Residue edits in an 84-residue minibinder against a RecX family transcriptional regulator

The target is a RecX family transcriptional regulator from Lichenifustis flavocetrariae; the sequence shown may be one domain of it.

Target sequence: MASDTMMTERGILRKERIRMRENDQNGLDAAMIMRMATGYLARYSASTHRLRQVLERRVKRWHDTRKLPHMDASEVASLLDEVVRRLNQIGLLDDTAFAVARTERLVHKGLPRARVRLALAAEGIDPRQAELDAIMVDDEAAQARRFAARKRLGPFRSRSPELYRDKDIRSLIRAGFSPRHAIAVVDGEGNQQE

Starting binder sequence: GEEFEFQITFNAILDTYATVKKLKKKLKKMDDDSDEADKTRDRIFDQLDKLRNLVKLVLGMEDVPRTEDQEDDLAEIRQFLKQQ

A model of the two together, with the target as the first chain:
Amino acid sequence: MASDTMMTERGILRKERIRMRENDQNGLDAAMIMRMATGYLARYSASTHRLRQVLERRVKRWHDTRKLPHMDASEVASLLDEVVRRLNQIGLLDDTAFAVARTERLVHKGLPRARVRLALAAEGIDPRQAELDAIMVDDEAAQARRFAARKRLGPFRSRSPELYRDKDIRSLIRAGFSPRHAIAVVDGEGNQQE
Amino acid sequence: GEEFEFQITFNAILDTYATVKKLKKKLKKMDDDSDEADKTRDRIFDQLDKLRNLVKLVLGMEDVPRTEDQEDDLAEIRQFLKQQ
Repeated sequence: MASDTMMTERGILRKERIRMRENDQNGLDAAMIMRMATGYLARYSASTHRLRQVLERRVKRWHDTRKLPHMDASEVASLLDEVVRRLNQIGLLDDTAFAVARTERLVHKGLPRARVRLALAAEGIDPRQAELDAIMVDDEAAQARRFAARKRLGPFRSRSPELYRDKDIRSLIRAGFSPRHAIAVVDGEGNQQE
Repeated sequence: GEEFEFQITFNAILDTYATVKKLKKKLKKMDDDSDEADKTRDRIFDQLDKLRNLVKLVLGMEDVPRTEDQEDDLAEIRQFLKQQ
């Protein structure tokens, strides 16, 4: 069992050194992967799916930098399962909380429903859950105005919006809005948000 | 047990707080309209939300005594979060 005293308690955290110190022929263990995971989660928000992808790459890199043969895929999967289980138990990894927070942010940024759903799916989250659907906004025009306000496009520009009309329309289309909604926002008033 | 969970969670709080402060400092030097700035804002929002949740989790661990330094750190971080 890893000692709790190996975690720093104050100030700038120092990463715990690799705890398992036997010899160079020993493989990577769950304690080392746990440290990789907690370090990543301190810097980035992640779903279980994303975290597993990251850890798989880091395990491969760990062996590559040491010129060791890669671990069998089933062995890596077993170690990742254990790490994920522990992280869930202590609350550092929670896909439900991740999904809700990510959906709320994307909606607040003004992304259209289709793009919010694609972004959630890319994180391994089923976007059709009722809880997430309740957060999403069906009104594409409202979302297009929210996006434009945040990015200062069209009428939300402080200077010379007419000079940038075509550029701003393209920005909205690139964000996933239909041309009709993109044109309407850029050519319309920018005062109907919240 | 619960003491082990506290130490991991508290270390995550400190790391996440440091990340937010570092990202905010970097953001001030970026072109506001750049894609890099937009991505940095996304990371800041994500890590602020995580920090709030972790602090809530630690405060719910009422049976684990905290050191004076840990209390000082939590008070600083909670005040920081109120200003966000």

All structures and binding effects reported here are computed predictions; none has been measured.

The site on the target combines nonpolar and basic surface. Its helices contribute Thr38, Leu41, Ala42, Arg43, Arg86, Ile90, Ala101, Arg102, Glu104, Arg105, Lys109, Arg150 and Lys151, and its loops contribute Tyr44, Ser45, Gly91, Leu92 and Arg152. The starting binder has no reliably modelled placement on this surface, so its contacts cannot be described. It serves as the first working design. Each candidate edits the current working design and replaces it only if predicted to bind better.

1. What happens to predicted binding with Arg43→Lys, in the binder's second helix, is that it goes down. The starting binder remains the working design. Neither version has a dependable modelled placement, so no contact accounts for the drop. Lysine keeps the positive charge of arginine but has a smaller polar end group with fewer ways to hydrogen-bond, so charge alone is probably not all that this position supplies.

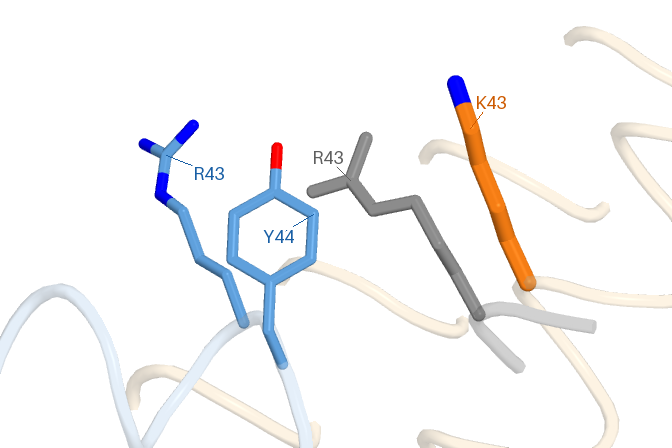
Close-up of binder Arg43→Lys, with target residues Arg43 and Tyr44 drawn; the old side chain is gray, the new one orange and the target's residues blue. In every panel, a dashed line is a polar contact in that particular model; some don't hold up in repeat predictions, and the text doesn't count them.

2. Once Asp38→Val is introduced, also in the second helix, the binder is expected to become a weaker binder. The working design is unchanged. Again there is no trustworthy placement before or after, and the contacts cannot explain the result. The edit exchanges a negatively charged side chain for a nonpolar one. Since the target site is rich in arginine and lysine, losing that charge may be what costs affinity, but this is an inference from composition alone.

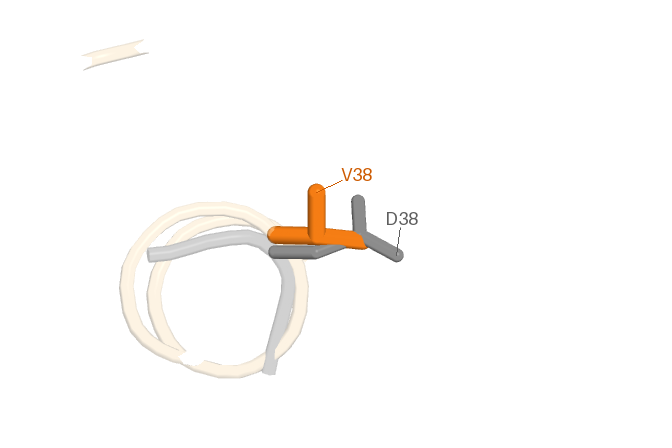
Close-up of binder Asp38→Val, with the old binder laid onto the new pose and no target residue close enough to be drawn.

3. The Arg43→Tyr change seems to hurt, according to the prediction, and the starting binder is kept. This edit returns to the position of the first candidate, now replacing the flexible, charged arginine with an aromatic, uncharged side chain. The model still finds no dependable placement, so there are no contacts to compare. Tyrosine can hydrogen-bond, but it lacks arginine's charge and its long, flexible shape, and it does not appear to be an adequate substitute.

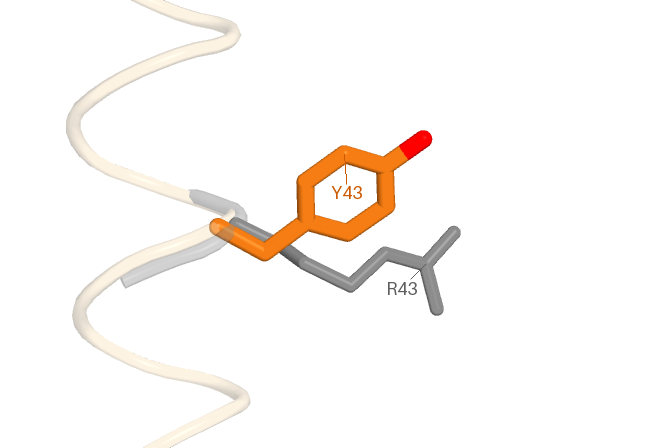
Close-up of binder Arg43→Tyr, with the old binder laid onto the new pose and no target residue close enough to be drawn.

4. Variant Thr9→Ile, scored against the target: a large predicted gain in affinity. It becomes the working design. Residue 9 sits in the binder's first helix. No contact can be assigned to the original threonine, whereas the new isoleucine has a modelled position beside the target's Ile90, though it makes only slight contact there. Isoleucine is more hydrophobic than threonine, which plausibly suits a nonpolar neighbor. So light a contact does not by itself account for so large an effect.

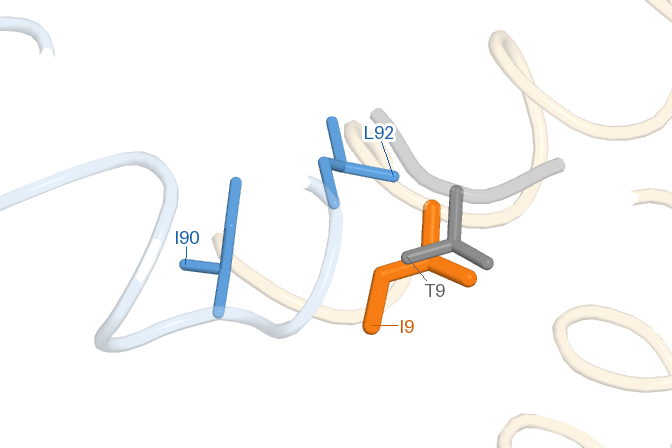
Close-up of binder Thr9→Ile, with target residues Ile90 and Leu92 drawn.

5. Together, Ala12→Leu and Asp15→Ala are predicted to render the binder more potent at binding the target, and the pair is carried forward. Both residues lie in the first helix. Alanine 12 only grazes the target's Leu92; leucine in its place rests against Leu41, Ala42 and Leu92. Residue 15 has a slight contact with Ala42 both before and after. Binder Ile9 now sits firmly against Ile90, while binder Leu54 loses its closer contact with Leu92. The larger nonpolar side chain at position 12 probably fills this greasy patch better, but the two edits are not tested apart.

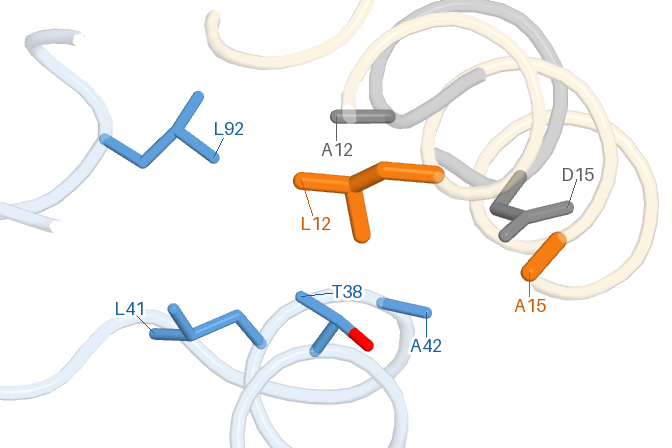
Close-up of binder Ala12→Leu and Asp15→Ala, with target residues Thr38, Leu41, Ala42 and Leu92 drawn.

6. What happens to predicted binding with Phe45→Tyr, in the second helix, is that it goes up. This edit joins the working design. The original phenylalanine has only a light contact with the target's Arg105, and tyrosine lies more fully against it. Elsewhere, binder Asp42 settles against Lys109. Tyrosine keeps the aromatic ring and adds a polar hydroxyl, a combination that may be more at ease beside a charged arginine than a purely nonpolar ring.

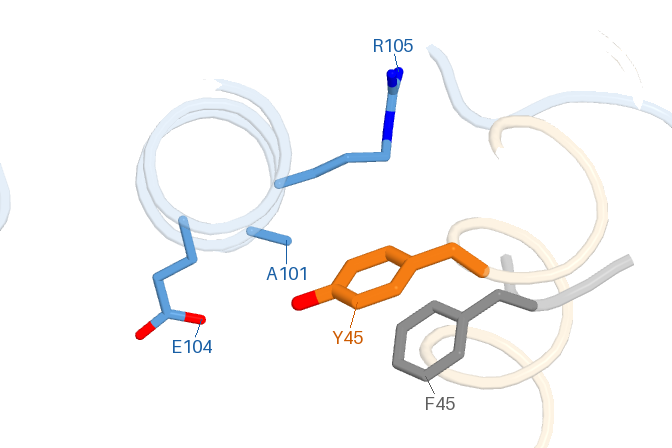
Close-up of binder Phe45→Tyr, with target residues Ala101, Glu104 and Arg105 drawn.

7. Once Leu54→Phe is introduced in the second helix, the binder is predicted to become neither a tighter nor a weaker binder, and the working design stays as it was. Leucine 54 makes slight contact with the target's Leu92, and the larger phenylalanine covers it more closely. Around it, binder Lys50 shifts from Leu41 toward Tyr44 and Ser45, and binder Gln47 gives up a hydrogen bond to the backbone of Leu41. The better local packing may be offset by that loss.

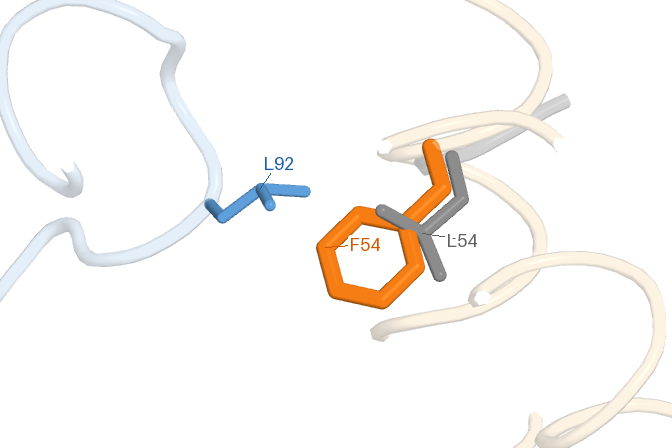
Close-up of binder Leu54→Phe, with target residue Leu92 drawn.

8. The combined Thr16→Pro and Lys50→Met change seems to hurt, and the predicted loss is large. It is not adopted. In the first helix, Thr16 lightly touches the target's Leu41 and Ala42; proline reaches only Ala42. In the second, Lys50 hydrogen-bonds to the backbone of Leu41 and Tyr44 and lies against Leu41, whereas methionine keeps just a slight contact with Leu41. Three first-helix contacts also vanish: Ile9 against Ile90, Leu12 against Leu41, and the Thr19 hydrogen bond to the backbone of Ala42. Proline tends to disrupt helices, which could explain the disturbance there, though the pair leaves each edit's share unknown.

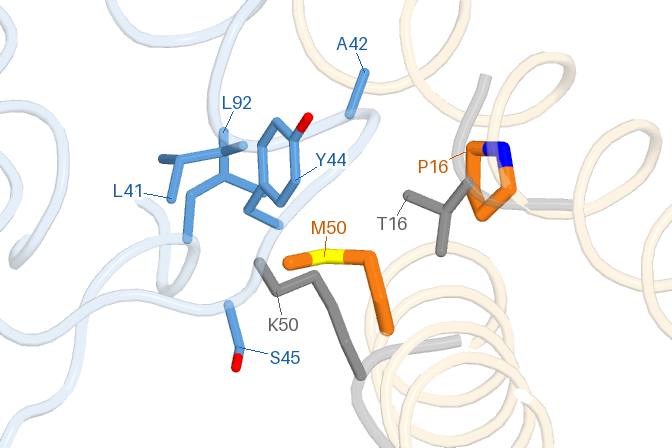
Close-up of binder Thr16→Pro and Lys50→Met, with target residues Leu41, Ala42, Tyr44, Ser45 and Leu92 drawn.

9. Variant Asp49→Val with Lys50→Ala, scored against the target: a predicted gain in affinity. The pair enters the working design. Both residues are in the second helix. Residue 49 barely meets the target's Ala101 in either form. Alanine 50 has no lasting contact, so the lysine's hydrogen bonds to the backbone of Leu41 and Tyr44 are gone. Binder Asp46 gains a hydrogen bond to Ser45, while Ile9 no longer rests against Leu92. Valine may suit nonpolar Ala101 better than charged aspartate does, but the contacts do not clearly explain the gain, and neither edit can be credited alone.

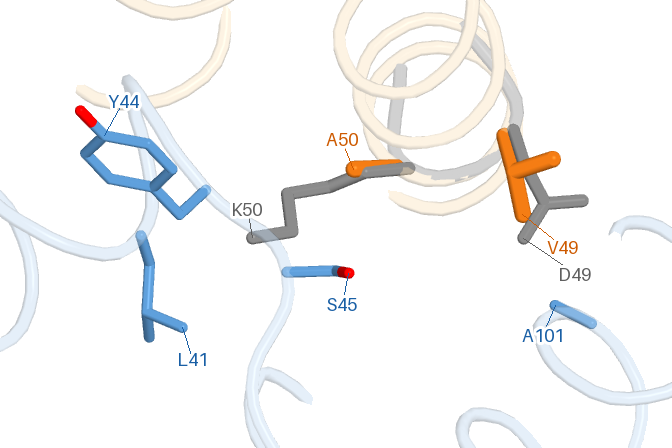
Close-up of binder Asp49→Val and Lys50→Ala, with target residues Leu41, Tyr44, Ser45 and Ala101 drawn.

10. Together, Thr19→Asp and Asp42→Tyr are predicted to render the binder far less potent at binding the target, and the working design is retained. In the first helix, Thr19 hydrogen-bonds to the backbone of Ala42; aspartate merely brushes the target's Arg43. In the second, Asp42 forms salt bridges with Arg105 and Lys109. Tyrosine still lies against both, and against Arg150, but cannot form those salt bridges. Binder Asp38 also loses its salt bridge with Lys109, and Asp46 its hydrogen bond to Ser45. The loss of negative charge facing basic residues is a likely contributor, although the edits are not separated.

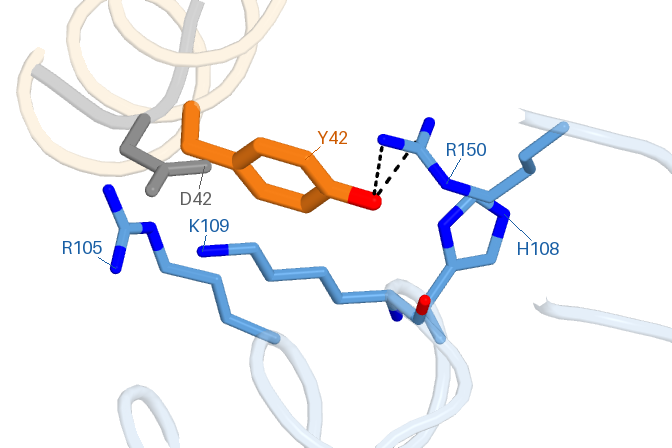
Close-up of binder Asp42→Tyr, with target residues Arg105, His108, Lys109 and Arg150 drawn.

11. What happens to predicted binding with Tyr45→Ile and Gln47→Lys, both in the second helix, is that it goes down. The working design does not change. Tyrosine 45 lies against the target's Arg105, while isoleucine scarcely meets it. Glutamine 47 hydrogen-bonds to the backbone of Leu41, Ala42 and Ser45; lysine bonds to that of Leu41 and Tyr44 instead, still resting against Arg43 and Tyr44. Leu12 loses its contact with Leu41, and Asp46 its hydrogen bond to Ser45. The missing aromatic ring beside Arg105 may matter, but the lysine could contribute as well.

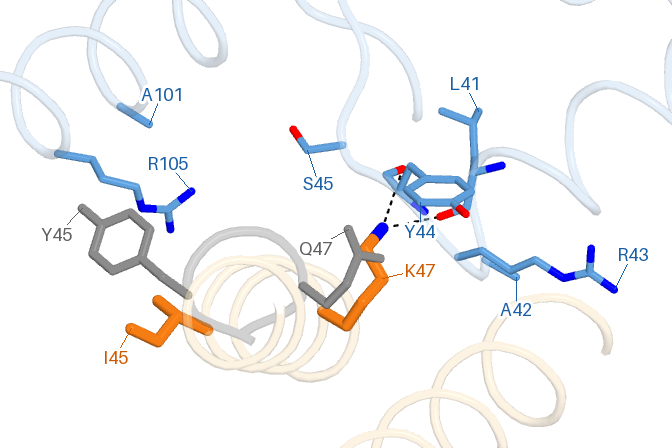
Close-up of binder Tyr45→Ile and Gln47→Lys, with target residues Leu41, Ala42, Arg43, Tyr44, Ser45, Ala101 and Arg105 drawn.

12. Once Arg43→Lys is introduced, this time into the improved working design, the binder is predicted to become a much weaker binder. The edit is not kept. Now the contacts are visible: the binder's Arg43 hydrogen-bonds to the backbone of the target's own Arg43 and lies against Tyr44, despite the like charge nearby. Lysine holds no steady contact with the target, and binder Gln47 loses its hydrogen bond to the backbone of Leu41. Both side chains are positive, so the cost more likely reflects arginine's larger, hydrogen-bonding end group than its charge.

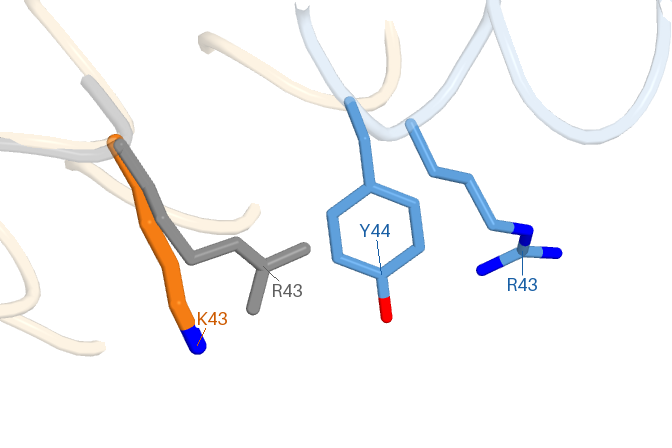
Close-up of binder Arg43→Lys in the later working design, with target residues Arg43 and Tyr44 drawn.

13. The Arg43→Ser change seems to hurt, with a large predicted loss, and the working design stands. Serine removes the like charge near the target's Arg43, yet it also gives up the backbone hydrogen bond and the contact with Tyr44, and makes no steady contact of its own. Ile9 moves away from Ile90, and hydrogen bonds from Asp46 to Ser45 and from Gln47 to the backbone of Leu41 disappear. Serine is probably too short to replace what arginine reaches.

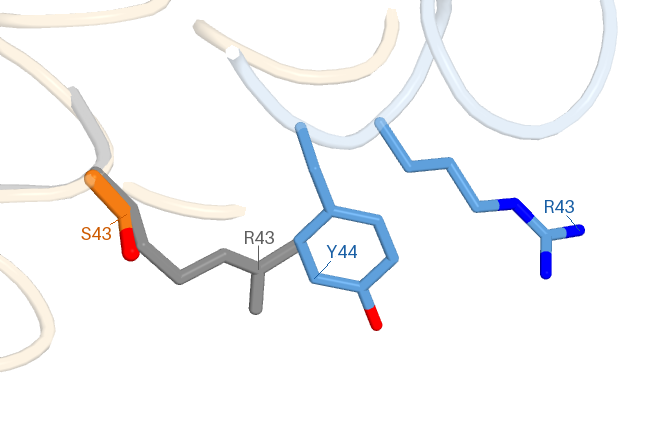
Close-up of binder Arg43→Ser, with target residues Arg43 and Tyr44 drawn.

14. Variant Leu57→Arg, scored against the target: no predicted change in affinity. The working design is left alone. Leucine 57, in the second helix, rests against the target's Gly91. Arginine keeps that contact, adds one with Ile90 and hydrogen-bonds to the Ile90 backbone. Meanwhile, binder Ile9 loses its own contact with Ile90. The new polar and packing contacts may simply compensate for the lost hydrophobic one.

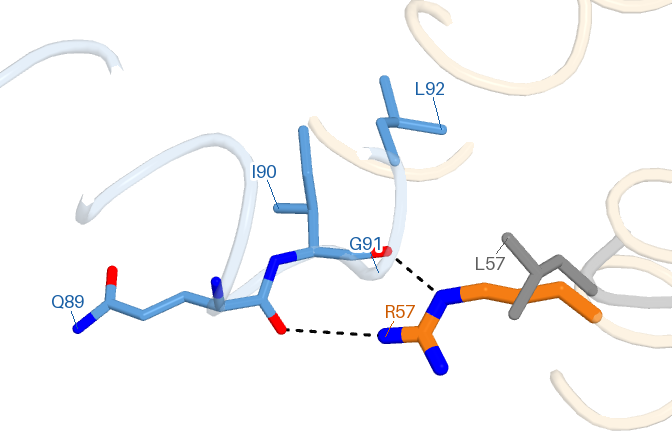
Close-up of binder Leu57→Arg, with target residues Gln89, Ile90, Gly91 and Leu92 drawn.

15. Glu5→Thr, in the first helix, is predicted to render the binder neither more nor less potent at binding the target, so it is not carried forward. Glutamate 5 forms a salt bridge with the target's Arg86 and lies against Ile90. Threonine replaces the salt bridge with a hydrogen bond to Arg86 and keeps the Ile90 contact. Binder Asn53 gains a hydrogen bond to the backbone of Gly91, while Ile9 and Leu12 lose contacts with Ile90 and Leu41. A polar link to Arg86 survives, which may be why the charge is dispensable.

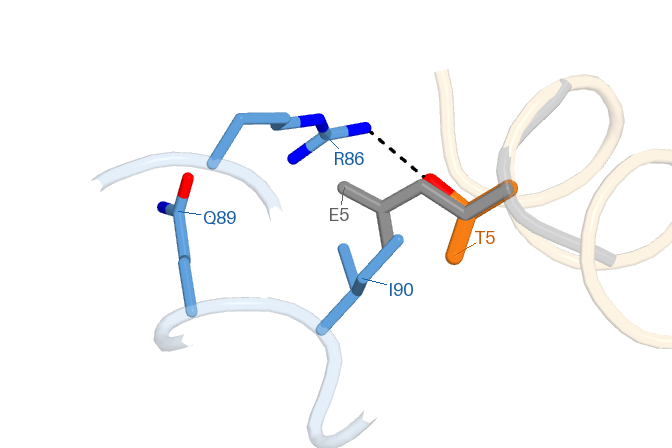
Close-up of binder Glu5→Thr, with target residues Arg86, Gln89 and Ile90 drawn.

16. What happens to predicted binding with Arg43→Phe is that it goes down sharply. The working design is kept. In place of arginine's hydrogen bond to the backbone of the target's Arg43 and its contact with Tyr44, the variant has no reliably modelled placement at all, so its new contacts cannot be read. Phenylalanine is bulky but can neither carry the charge nor form side-chain hydrogen bonds, which fits the poor outcome.

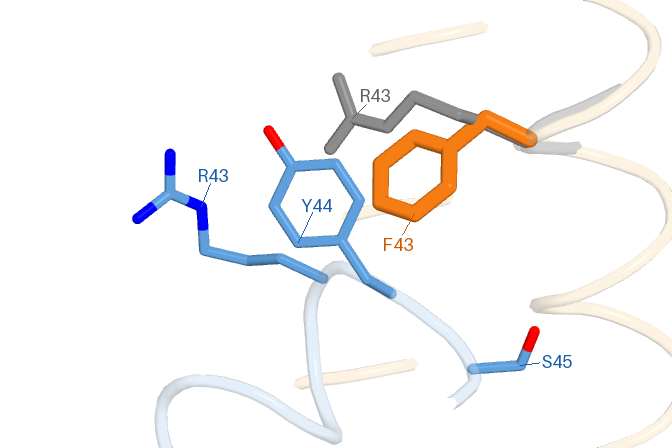
Close-up of binder Arg43→Phe, with the variant laid onto the earlier design's pose and target residues Arg43, Tyr44 and Ser45 drawn.

The best design overall is the working design established by candidate 9. It carries Thr9→Ile, Ala12→Leu, Asp15→Ala, Phe45→Tyr, Asp49→Val and Lys50→Ala, is predicted to bind far better than the starting binder, and has a confidently modelled interface.

Final binder sequence: GEEFEFQIIFNLILATYATVKKLKKKLKKMDDDSDEADKTRDRIYDQLVALRNLVKLVLGMEDVPRTEDQEDDLAEIRQFLKQQ

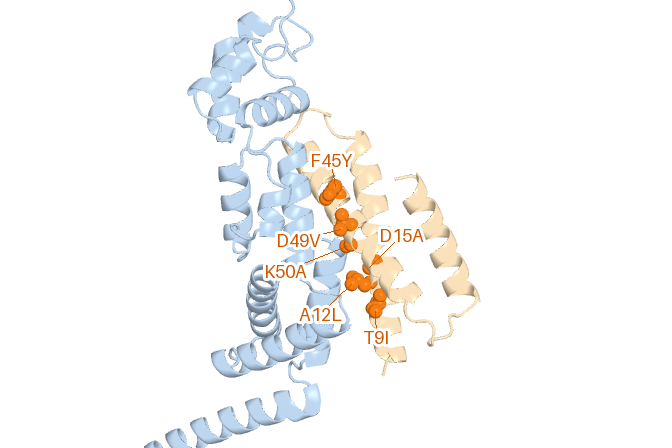
The whole final complex, with the target pale blue, the binder pale orange and the side chains that differ from the start shown as orange spheres.

What this target wants, as far as the predictions show, is a binder with a nonpolar first helix and a polar, largely acidic second one. On the first helix, the models favor isoleucine at position 9, near Ile90, and support leucine at 12, against Leu41, Ala42 and Leu92, though the latter is tested only alongside Asp15→Ala. Thr19 supplies a hydrogen bond to the backbone of Ala42 that seems worth keeping.

On the second helix, Arg43 is the clearest requirement: lysine, tyrosine, serine and phenylalanine are all predicted to be worse. Tyrosine is favored over phenylalanine at 45, beside Arg105, and isoleucine fares worse there in a paired edit. Acidic residues suit the basic side of the site. Asp38 is modelled in salt bridges with Lys109 and Arg150, Asp42 with Arg105 and Lys109, and Asp46 with Arg102 and Arg105. Asp33 and Asp35 similarly face Arg152 and Lys151, but neither they nor Asp46 is tested by an edit. Gln47 offers several hydrogen bonds to the target's backbone, and its replacement is tried only together with the loss of Tyr45.

Other positions look more tolerant: threonine at 5, phenylalanine at 54 and arginine at 57 leave predicted affinity about the same. The predictions advise against replacing Arg43 or removing the negative charge at 38, and urge caution about losing it at 42 or placing proline within the first helix, since those last two are seen only in paired edits. Lys50 shows that a contact's presence does not prove its value: its hydrogen bonds disappear in a pair of edits predicted to improve binding.